# Editing an antibody against a nuclear transport factor 2 family protein

Our target is a nuclear transport factor 2 family protein from Actinomycetes. The site we are looking at is largely helical, bordered by strands and loops, and rich in arginine.

Here is the target: MADAYDVTHARVNRASVLAVFRAAYEAGDLAGLVRLLHPDAVYVTDGGGKVSAARKLIHGGERIAAVMVRTGRQWHPDRIDFAEVGGELALMFYREGRVYSVDTVQITDGLITAYRRVINPDKLVRV

And here is our starting antibody Fv: VH: EVQLQQSGAELVRAGSSVKMSCKASGYTFTIYNMNWVKQRPGQGLEWIGYINPAWGYAKYNEKFKGKTTLTVDKSSSTAYMQLRSLTSEDSAVYFCAREYFDDDEGILDYWGQGTTLTVSS VL: DIQMTQTTSSLSASLGDRVTISCRASQDILDFLNWYQQKPDGTVSLLIYYASNLHSGVPSRFSGSGSGTDYSLTISNLEQEDIATYFCQQDLEDPWTFGGGTKLEIK

Backbone model:
């Protein structure tokens, strides 16, 4: 009983953090992103073999926030939706109706402690 | 090989407008932002802004809003910069530079040769 | 806006020398610092990104160091082709800003 209620609250709390995160990300709000990230947070991207989005491990909430502002500058999503991936809430990044990135987050005590992005930039190429 | 070929030098009268070009080759034009940078003689470099070629989104340094318009023609892989209401302060060399994204870093990894603009009174 | 300062505007050195060019930011830029070389003909190219990473094709005699607000470019064993003006640049936040440049001449 209590465990089921606690799991439900954890999902709602994570959704609230993701909603604030989306707003800061869309605005390119560096300070807002820094406030949502644990100082020791870890960021991983996987670009499916593309050099410009090569897999990298980045440490530190301030550095991660700076990278996030720059990914928004580079990819400029026109829609960011919440979705469920593996039973957890995730962010789906869109450009012209195509998902180009799926990001999952670990949230502890209202702060993002881990952020994983799987990006396929081929969805953005218009030849 | 990545190349950014800029249009030739311009000599224009104060009060007029000019439009210069930056033709890209050797890569997929639409996946890299194009930045523009101003260099006055004997002075440093000033970032003007960038344009996302896929959407035509442009963001400007506040100093250059109202002075500058950035555009692209995707079919010819060409970026353009228009400067309006020219004064002697606009006399400079203008560079286009490609922004390559790495997760750690936004890098101006290839630069055009520059377009020299001279504004006469 | 983040101001980037290169206090040395010009520098003379001899072939084979070790040269260090300094750059200071008005606030912590978290190693989001690049170095560019502008040759006398006006050609600009990237040397160093993220404070210390050599861009592809850049000779290993170039190195970058520093953190926080203080950064340096070092050229070991100076060569004739290193005659150029060197600019630092921060890419932490818009507007991106450059140092005033350090012109390197060979004696």
């Amino acid at each position: 009983m209590a465990d089921a209620y606690d799991v439900t609250h954890a999902r709602v709390n994570r959704a609230s953090v993701l909603a604030v995160f989306r707003a800061a990300y869309e605005a390119g709000d560096l300070a807002g992103l820094v406030r949502l990230l644990h100082p020791d947070a870890v960021y991983v991207t996987d670009g499916g073999g593309k050099v410009s989005a090569a897999r990298k491990l980045i440490h530190g909430g301030e550095r991660i926030a700076a990278v996030m502002v720059r990914t928004g500058r580079q990819w400029h999503p026109d829609r960011i939706d919440f979705a469920e991936v593996g039973g957890e809430l995730a962010l789906m990044f869109y450009r012209e109706g195509r998902v180009y990135s799926v990001d999952t987050v670990q949230i502890t005590d209202g702060l993002i402690t881990a952020y994983r992005r799987v990006i396929n930039p081929d969805k953005l190429v218009r030849v | 090989e990545v190349q950014l070929q800029q249009s030739g030098a311009e000599l224009v009268r104060a009060g007029s407008s000019v439009k210069m070009s930056c033709k890209a080759s050797g890569y997929t034009f639409t996946i890299y932002n194009m930045n523009w940078v101003k260099q006055r003689p004997g002075q440093g470099l000033e970032w003007i802004g960038y344009i996302n070629p896929a959407w035509g989104y442009a963001k400007y340094n506040e100093k250059f809003k109202g002075k500058t318009t950035l555009t692209v023609d995707k079919s010819s892989s060409t970026a353009y910069m228009q400067l309006r209401s020219l004064t002697s302060e606009d006399s400079a060399v203008y560079f286009c530079a490609r922004e390559y994204f790495d997760d750690d870093e936004g890098i101006l990894d290839y630069w055009g040769q520059g377009t020299t603009l001279t504004v006469s009174s | 806006d983040i101001q980037m300062t290169q206090t040395t505007s010009s520098l003379s050195a001899s072939l084979g020398d070790r040269v260090t060019i300094s750059c200071r930011a008005s606030q912590d830029i978290l190693d989001f610092l690049n170095w560019y070389q502008q040759k006398p003909d006006g050609t600009v190219s990237l040397l160093i990104y993220y404070a210390s990473n050599l861009h592809s094709g850049v000779p290993s005699r170039f190195s970058g160091s520093g953190s926080g607000t203080d950064y340096s470019l070092t050229i070991s064993n100076l060569e004739q082709e290193d005659i150029a003006t060197y600019f630092c640049q921060q890419d932490l936040e818009d507007p991106w800003t450059f140092g005033g440049g350090t012109k390197l001449e060979i004696k």

Numbering runs sequentially along each chain. All the structures and binding effects you will meet are computed, not measured. Each trial edits the best design so far, which we call the incumbent.

## Trial 1: heavy-chain Asp103Trp + light-chain Phe32Tyr

This pair is worth a look, because it improves predicted binding and becomes the incumbent. Heavy-chain Asp103 hydrogen-bonds to target Thr45 and rests against Lys56; tryptophan gives up that bond but lies across target Lys56 and Ile58. The light-chain ring stays against target Ala66 and Arg70 while leaving Arg63. New hydrogen bonds also appear elsewhere, and we cannot credit either edit alone.

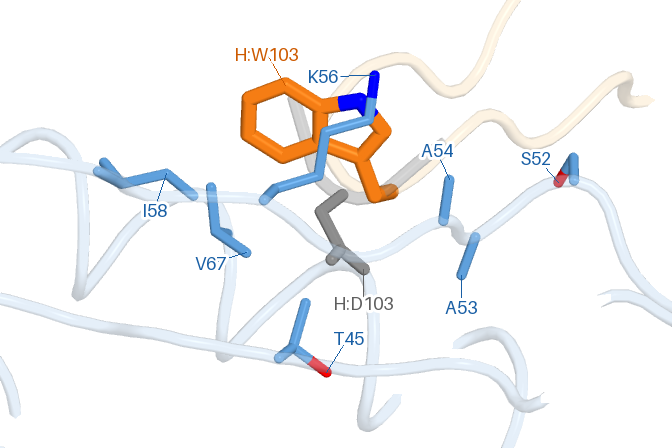
Heavy-chain Asp103Trp, with the old side chain gray, the new one orange, and target residues, including Thr45, Lys56 and Ile58, blue. Only one of the repeated predictions is pictured each time, with dashes for its possible hydrogen bonds; a bond that most other predictions lack is treated as absent in the text.

## Trial 2: heavy-chain Tyr50Phe + Trp103Asn + Gly106Ile

We classify this mutant as affinity-enhancing in the prediction, and carry all three edits forward. Heavy-chain Phe50 sits against target Arg73, as tyrosine does. Asn103 exchanges tryptophan's packing for a backbone hydrogen bond to target Lys56. Ile106 leans on target Arg70, which glycine hardly reaches. That added nonpolar surface may help, though the edits are not separated.

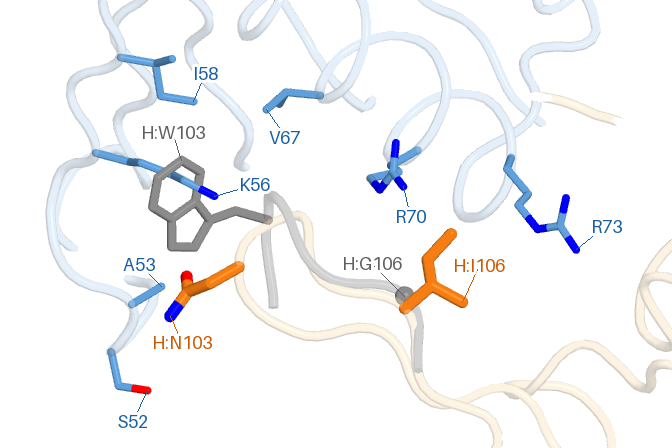
Heavy-chain Trp103Asn + Gly106Ile, with target Lys56, Ile58 and Arg70.

## Trial 3: light-chain Leu30Phe + Tyr32Trp

Relative to the incumbent, this pair seems to strongly disfavor the modelled complex, so we drop it. Light-chain Leu30 ordinarily meets target Glu62 and Arg63, while Tyr32 covers target Ala66 and Arg70. Larger rings might crowd this helix, but the variant cannot be placed reliably, so that remains a guess.

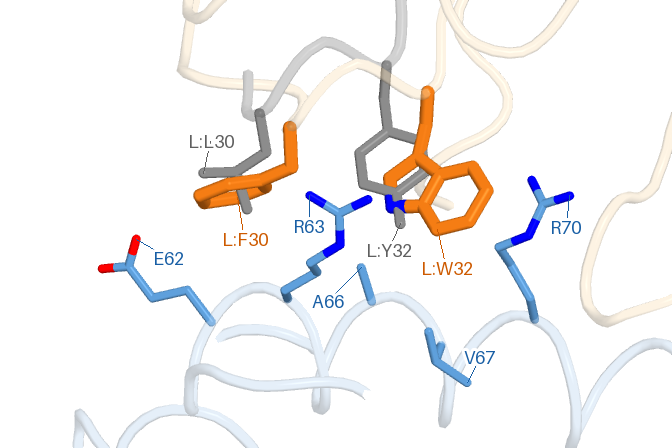
Light-chain Leu30Phe + Tyr32Trp, with target Glu62, Arg63, Ala66 and Arg70.

## Trial 4: heavy-chain Ile31Tyr + Asn35Phe + Phe101Leu

These edits are expected to leave the antibody binding far less tightly, and the incumbent stays. Heavy-chain position 31 trades a backbone hydrogen bond to target Gln74 for contacts with Asp122 and Val125. Position 101 keeps target Thr71 and Gln74, losing Arg70 and gaining Trp75. Meanwhile, target Arg73 loses its hydrogen bond with heavy-chain Asn35 and its packing with heavy-chain Glu99. Disturbing that arginine's surroundings is one plausible cost.

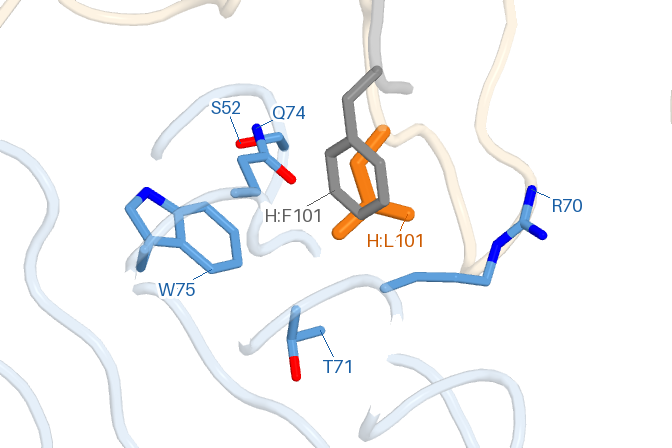
Heavy-chain Phe101Leu, with target Arg70, Thr71, Gln74 and Trp75.

## Trial 5: heavy-chain Tyr57Phe + light-chain Leu92Pro

We change both chains, and what follows is a large predicted impairment, so neither edit is kept. In the incumbent, heavy-chain Tyr57 lies against target His76, and light-chain Leu92 against target Leu30. The variant gives no trustworthy arrangement to compare. Proline restricts the backbone and could reshape its loop, but the missing hydroxyl may matter too.

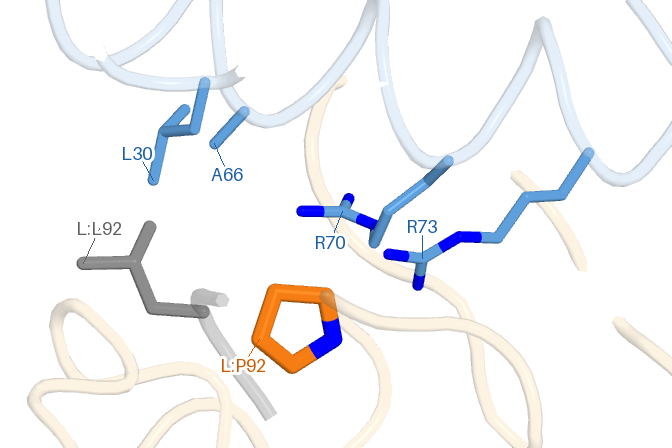
Light-chain Leu92Pro, with target Leu30, Ala66, Arg70 and Arg73.

## Trial 6: heavy-chain Tyr57His + Glu99Lys

After these edits, computed affinity is much lower, and we keep the incumbent. Heavy-chain Glu99 forms a salt bridge with target Arg73, so lysine would put positive charge beside positive charge. Repulsion is a reasonable inference, although the variant's placement is uncertain and the ring facing target His76 changes as well.

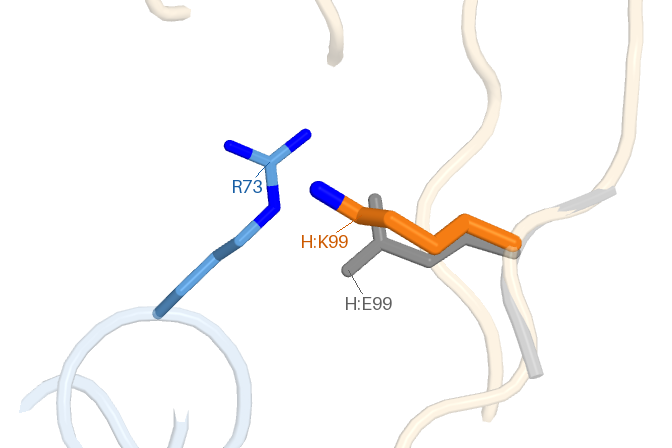
Heavy-chain Glu99Lys beside target Arg73, with the variant overlaid on the earlier design's pose.

## Trial 7: light-chain Leu30Gln

This edit deserves a look, because it impairs predicted binding by itself; we leave it behind. Leucine nestles against target Glu62 and makes a backbone hydrogen bond to Arg63, whereas glutamine only grazes them. A hydrogen bond gained elsewhere does not compensate. Even beside charged residues, leucine's fit apparently counts for more than polarity.

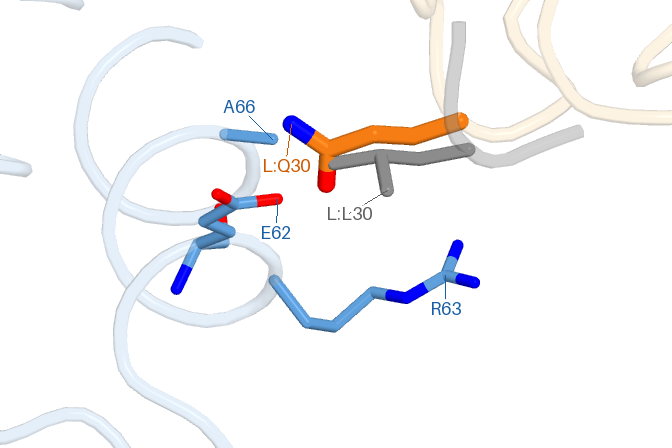
Light-chain Leu30Gln, with target Glu62, Arg63 and Ala66.

## Trial 8: heavy-chain Ile31Val + Phe50Leu + Trp55Tyr

The prediction classes this mutant as affinity-reducing, so the incumbent stands. Heavy-chain position 31 loses its backbone hydrogen bond to target Gln74. Leu50 still contacts target Arg73, though without a flat ring. Tyr55 retains tryptophan's contact with target Arg95, adds a hydrogen bond to it, and reaches target Glu96. Added contacts at one position, then, need not improve the whole.

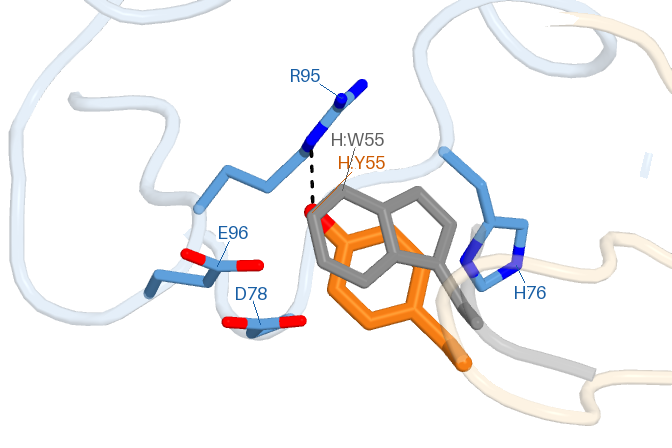
Heavy-chain Trp55Tyr, with target His76, Asp78, Arg95 and Glu96.

## Trial 9: heavy-chain Phe50Ser

Against the incumbent, this edit appears to disfavor predicted complex formation sharply, and we discard it. Serine hydrogen-bonds to target Arg73, but the ring's packing disappears, as does that of heavy-chain Glu99. Arginine's flat, charged end pairs well with aromatic faces, and this isolated edit suggests that a hydrogen bond is a poor substitute here.

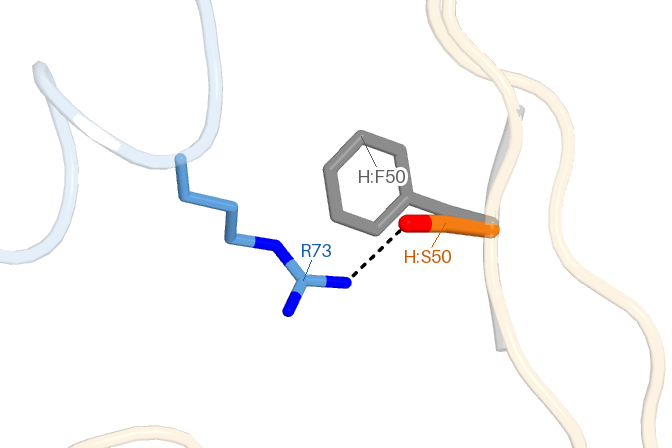
Heavy-chain Phe50Ser beside target Arg73, with the old binder overlaid on the new pose.

## Trial 10: heavy-chain Phe50Leu + Asp104Glu

As modelled, this pair leaves the antibody binding much less tightly, so it goes no further. Heavy-chain Asp104 makes a salt bridge with target Lys56, touches Val67, and forms a backbone hydrogen bond to Arg70. Glutamate has the same charge but is longer, and merely skims these residues. Leucine again maintains contact with target Arg73 without a ring, so either edit could contribute.

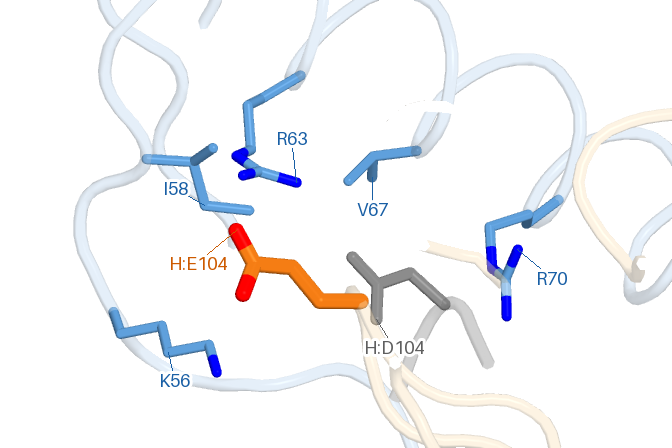
Heavy-chain Asp104Glu, with target Lys56, Val67 and Arg70.

## Trial 11: heavy-chain Phe101Val

We swap a ring for valine, and the predicted consequence is impairment; phenylalanine stays. It spans target Arg70, Thr71 and Gln74, while valine scarcely reaches Gln74. Heavy-chain Asp104 gains a salt bridge with target Arg63, but this seems insufficient to replace the broad contact along the helix.

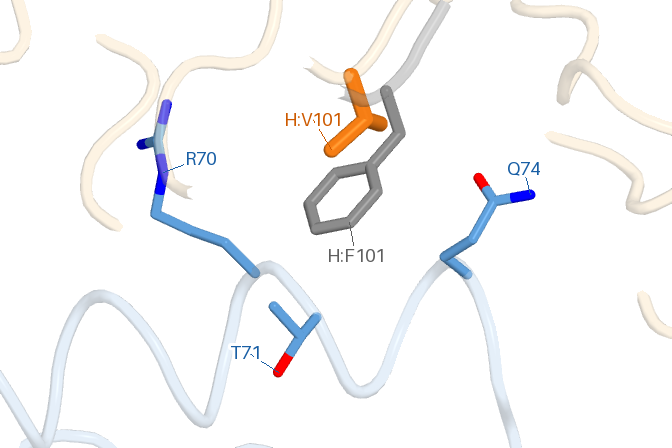
Heavy-chain Phe101Val, with target Arg70, Thr71 and Gln74.

## Trial 12: heavy-chain Phe50Ile + Glu99Ser

After this pair, expected affinity is far lower, and the incumbent holds. Both original side chains press against target Arg73, one offering a ring and the other a negative charge. Removing both features plausibly undermines that site, though we have no dependable structure in which to check.

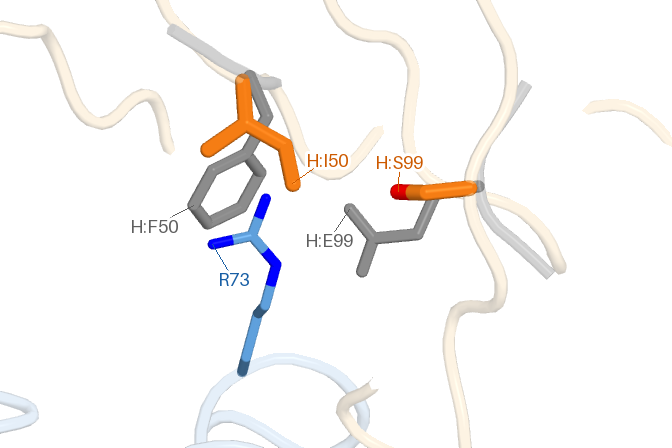
Heavy-chain Phe50Ile + Glu99Ser beside target Arg73, with the variant overlaid on the earlier design's pose.

## Trial 13: heavy-chain Asp104Tyr

This edit merits a look, because it improves predicted binding and gives us a new incumbent. Tyrosine surrenders the salt bridge with target Lys56 but preserves packing on Lys56 and Val67 and the backbone hydrogen bond to Arg70. It also reaches target Ile58 and Thr71 and hydrogen-bonds to Thr45. Elsewhere, heavy-chain Phe101 leaves target Thr71, and heavy-chain Lys59 bonds to the backbone of target Ala27. A ring with a polar tip seems to suit this partly nonpolar patch better than an acid does.

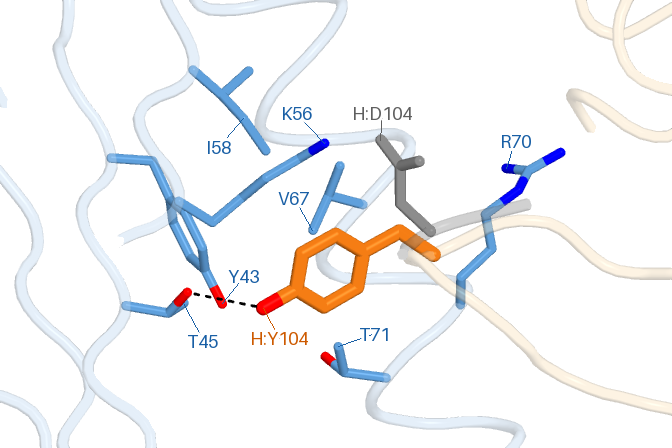
Heavy-chain Asp104Tyr, with target Thr45, Lys56, Ile58, Val67 and Thr71.

## Trial 14: light-chain Trp96Gln

This mutant's computed classification is affinity-reducing, so we retain tryptophan. Its broad ring lies against target Arg73, which glutamine only brushes. Heavy-chain Ile106 picks up contact with that arginine, and hydrogen bonds shift elsewhere, but apparently nothing replaces the aromatic surface.

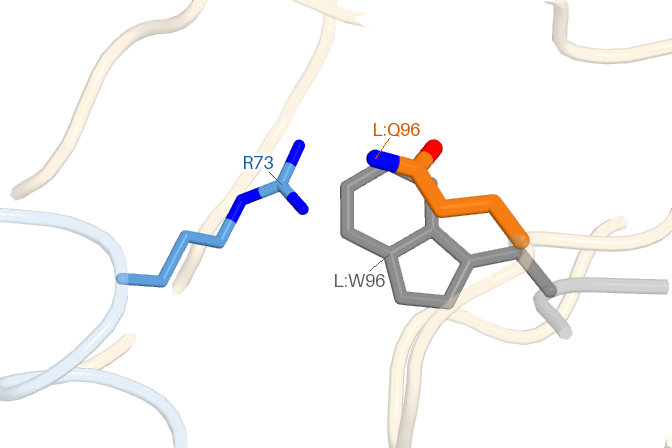
Light-chain Trp96Gln, with target Arg73.

## Trial 15: light-chain Tyr32Asp

Compared with the incumbent, this edit seems to disfavor the predicted complex, and we pass it over. Aspartate forms salt bridges with target Arg63 and Arg70, and heavy-chain Glu105 also pairs with the latter. However, tyrosine's packing on target Ala66 and Arg70 vanishes, and target Arg63 loses packing from light-chain Leu30 and a hydrogen bond from light-chain Tyr50. Matching charges apparently does not repay the lost fit.

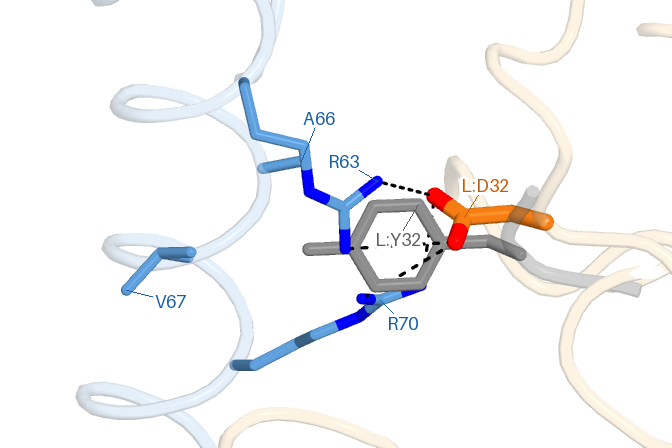
Light-chain Tyr32Asp, with target Arg63, Ala66 and Arg70.

## Heavy-chain Tyr50Phe + Asp103Asn + Asp104Tyr + Gly106Ile + light-chain Phe32Tyr

Our best design overall is the incumbent from trial 13, which builds on trials 1 and 2. It is predicted to bind far better than the start, with a confidently modelled interface.

Here is its sequence: VH: EVQLQQSGAELVRAGSSVKMSCKASGYTFTIYNMNWVKQRPGQGLEWIGFINPAWGYAKYNEKFKGKTTLTVDKSSSTAYMQLRSLTSEDSAVYFCAREYFDNYEIILDYWGQGTTLTVSS VL: DIQMTQTTSSLSASLGDRVTISCRASQDILDYLNWYQQKPDGTVSLLIYYASNLHSGVPSRFSGSGSGTDYSLTISNLEQEDIATYFCQQDLEDPWTFGGGTKLEIK

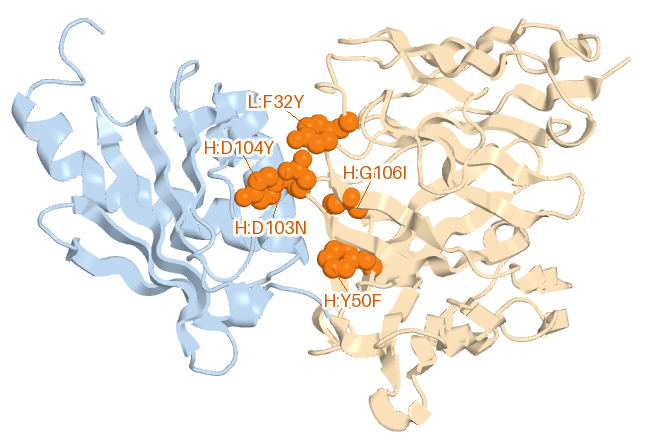
The whole final complex, with the target pale blue, the binder pale orange, and side chains that differ from the start as orange spheres.

So what does this target want? Around target Arg73, the predictions favor aromatic surfaces from heavy-chain Phe50 and light-chain Trp96. They also favor keeping the acid of heavy-chain Glu99 and the amide of Asn35, although those are only changed alongside other edits.

Along target Arg70, they favor close packing from heavy-chain Phe101 and light-chain Tyr32, perhaps helped by heavy-chain Ile106. They prefer tyrosine at heavy-chain 104, spanning the target's strands and helix, and leucine at light-chain 30.

What they discourage is trading those rings for smaller side chains, even for a new hydrogen bond or salt bridge. More tentatively, they argue against positive charge at heavy-chain 99, proline at light-chain 92, and enlarging light-chain 30 and 32 together. For all its positive charge, this site is predicted to reward well-fitted rings, with an acid placed beside target Arg73.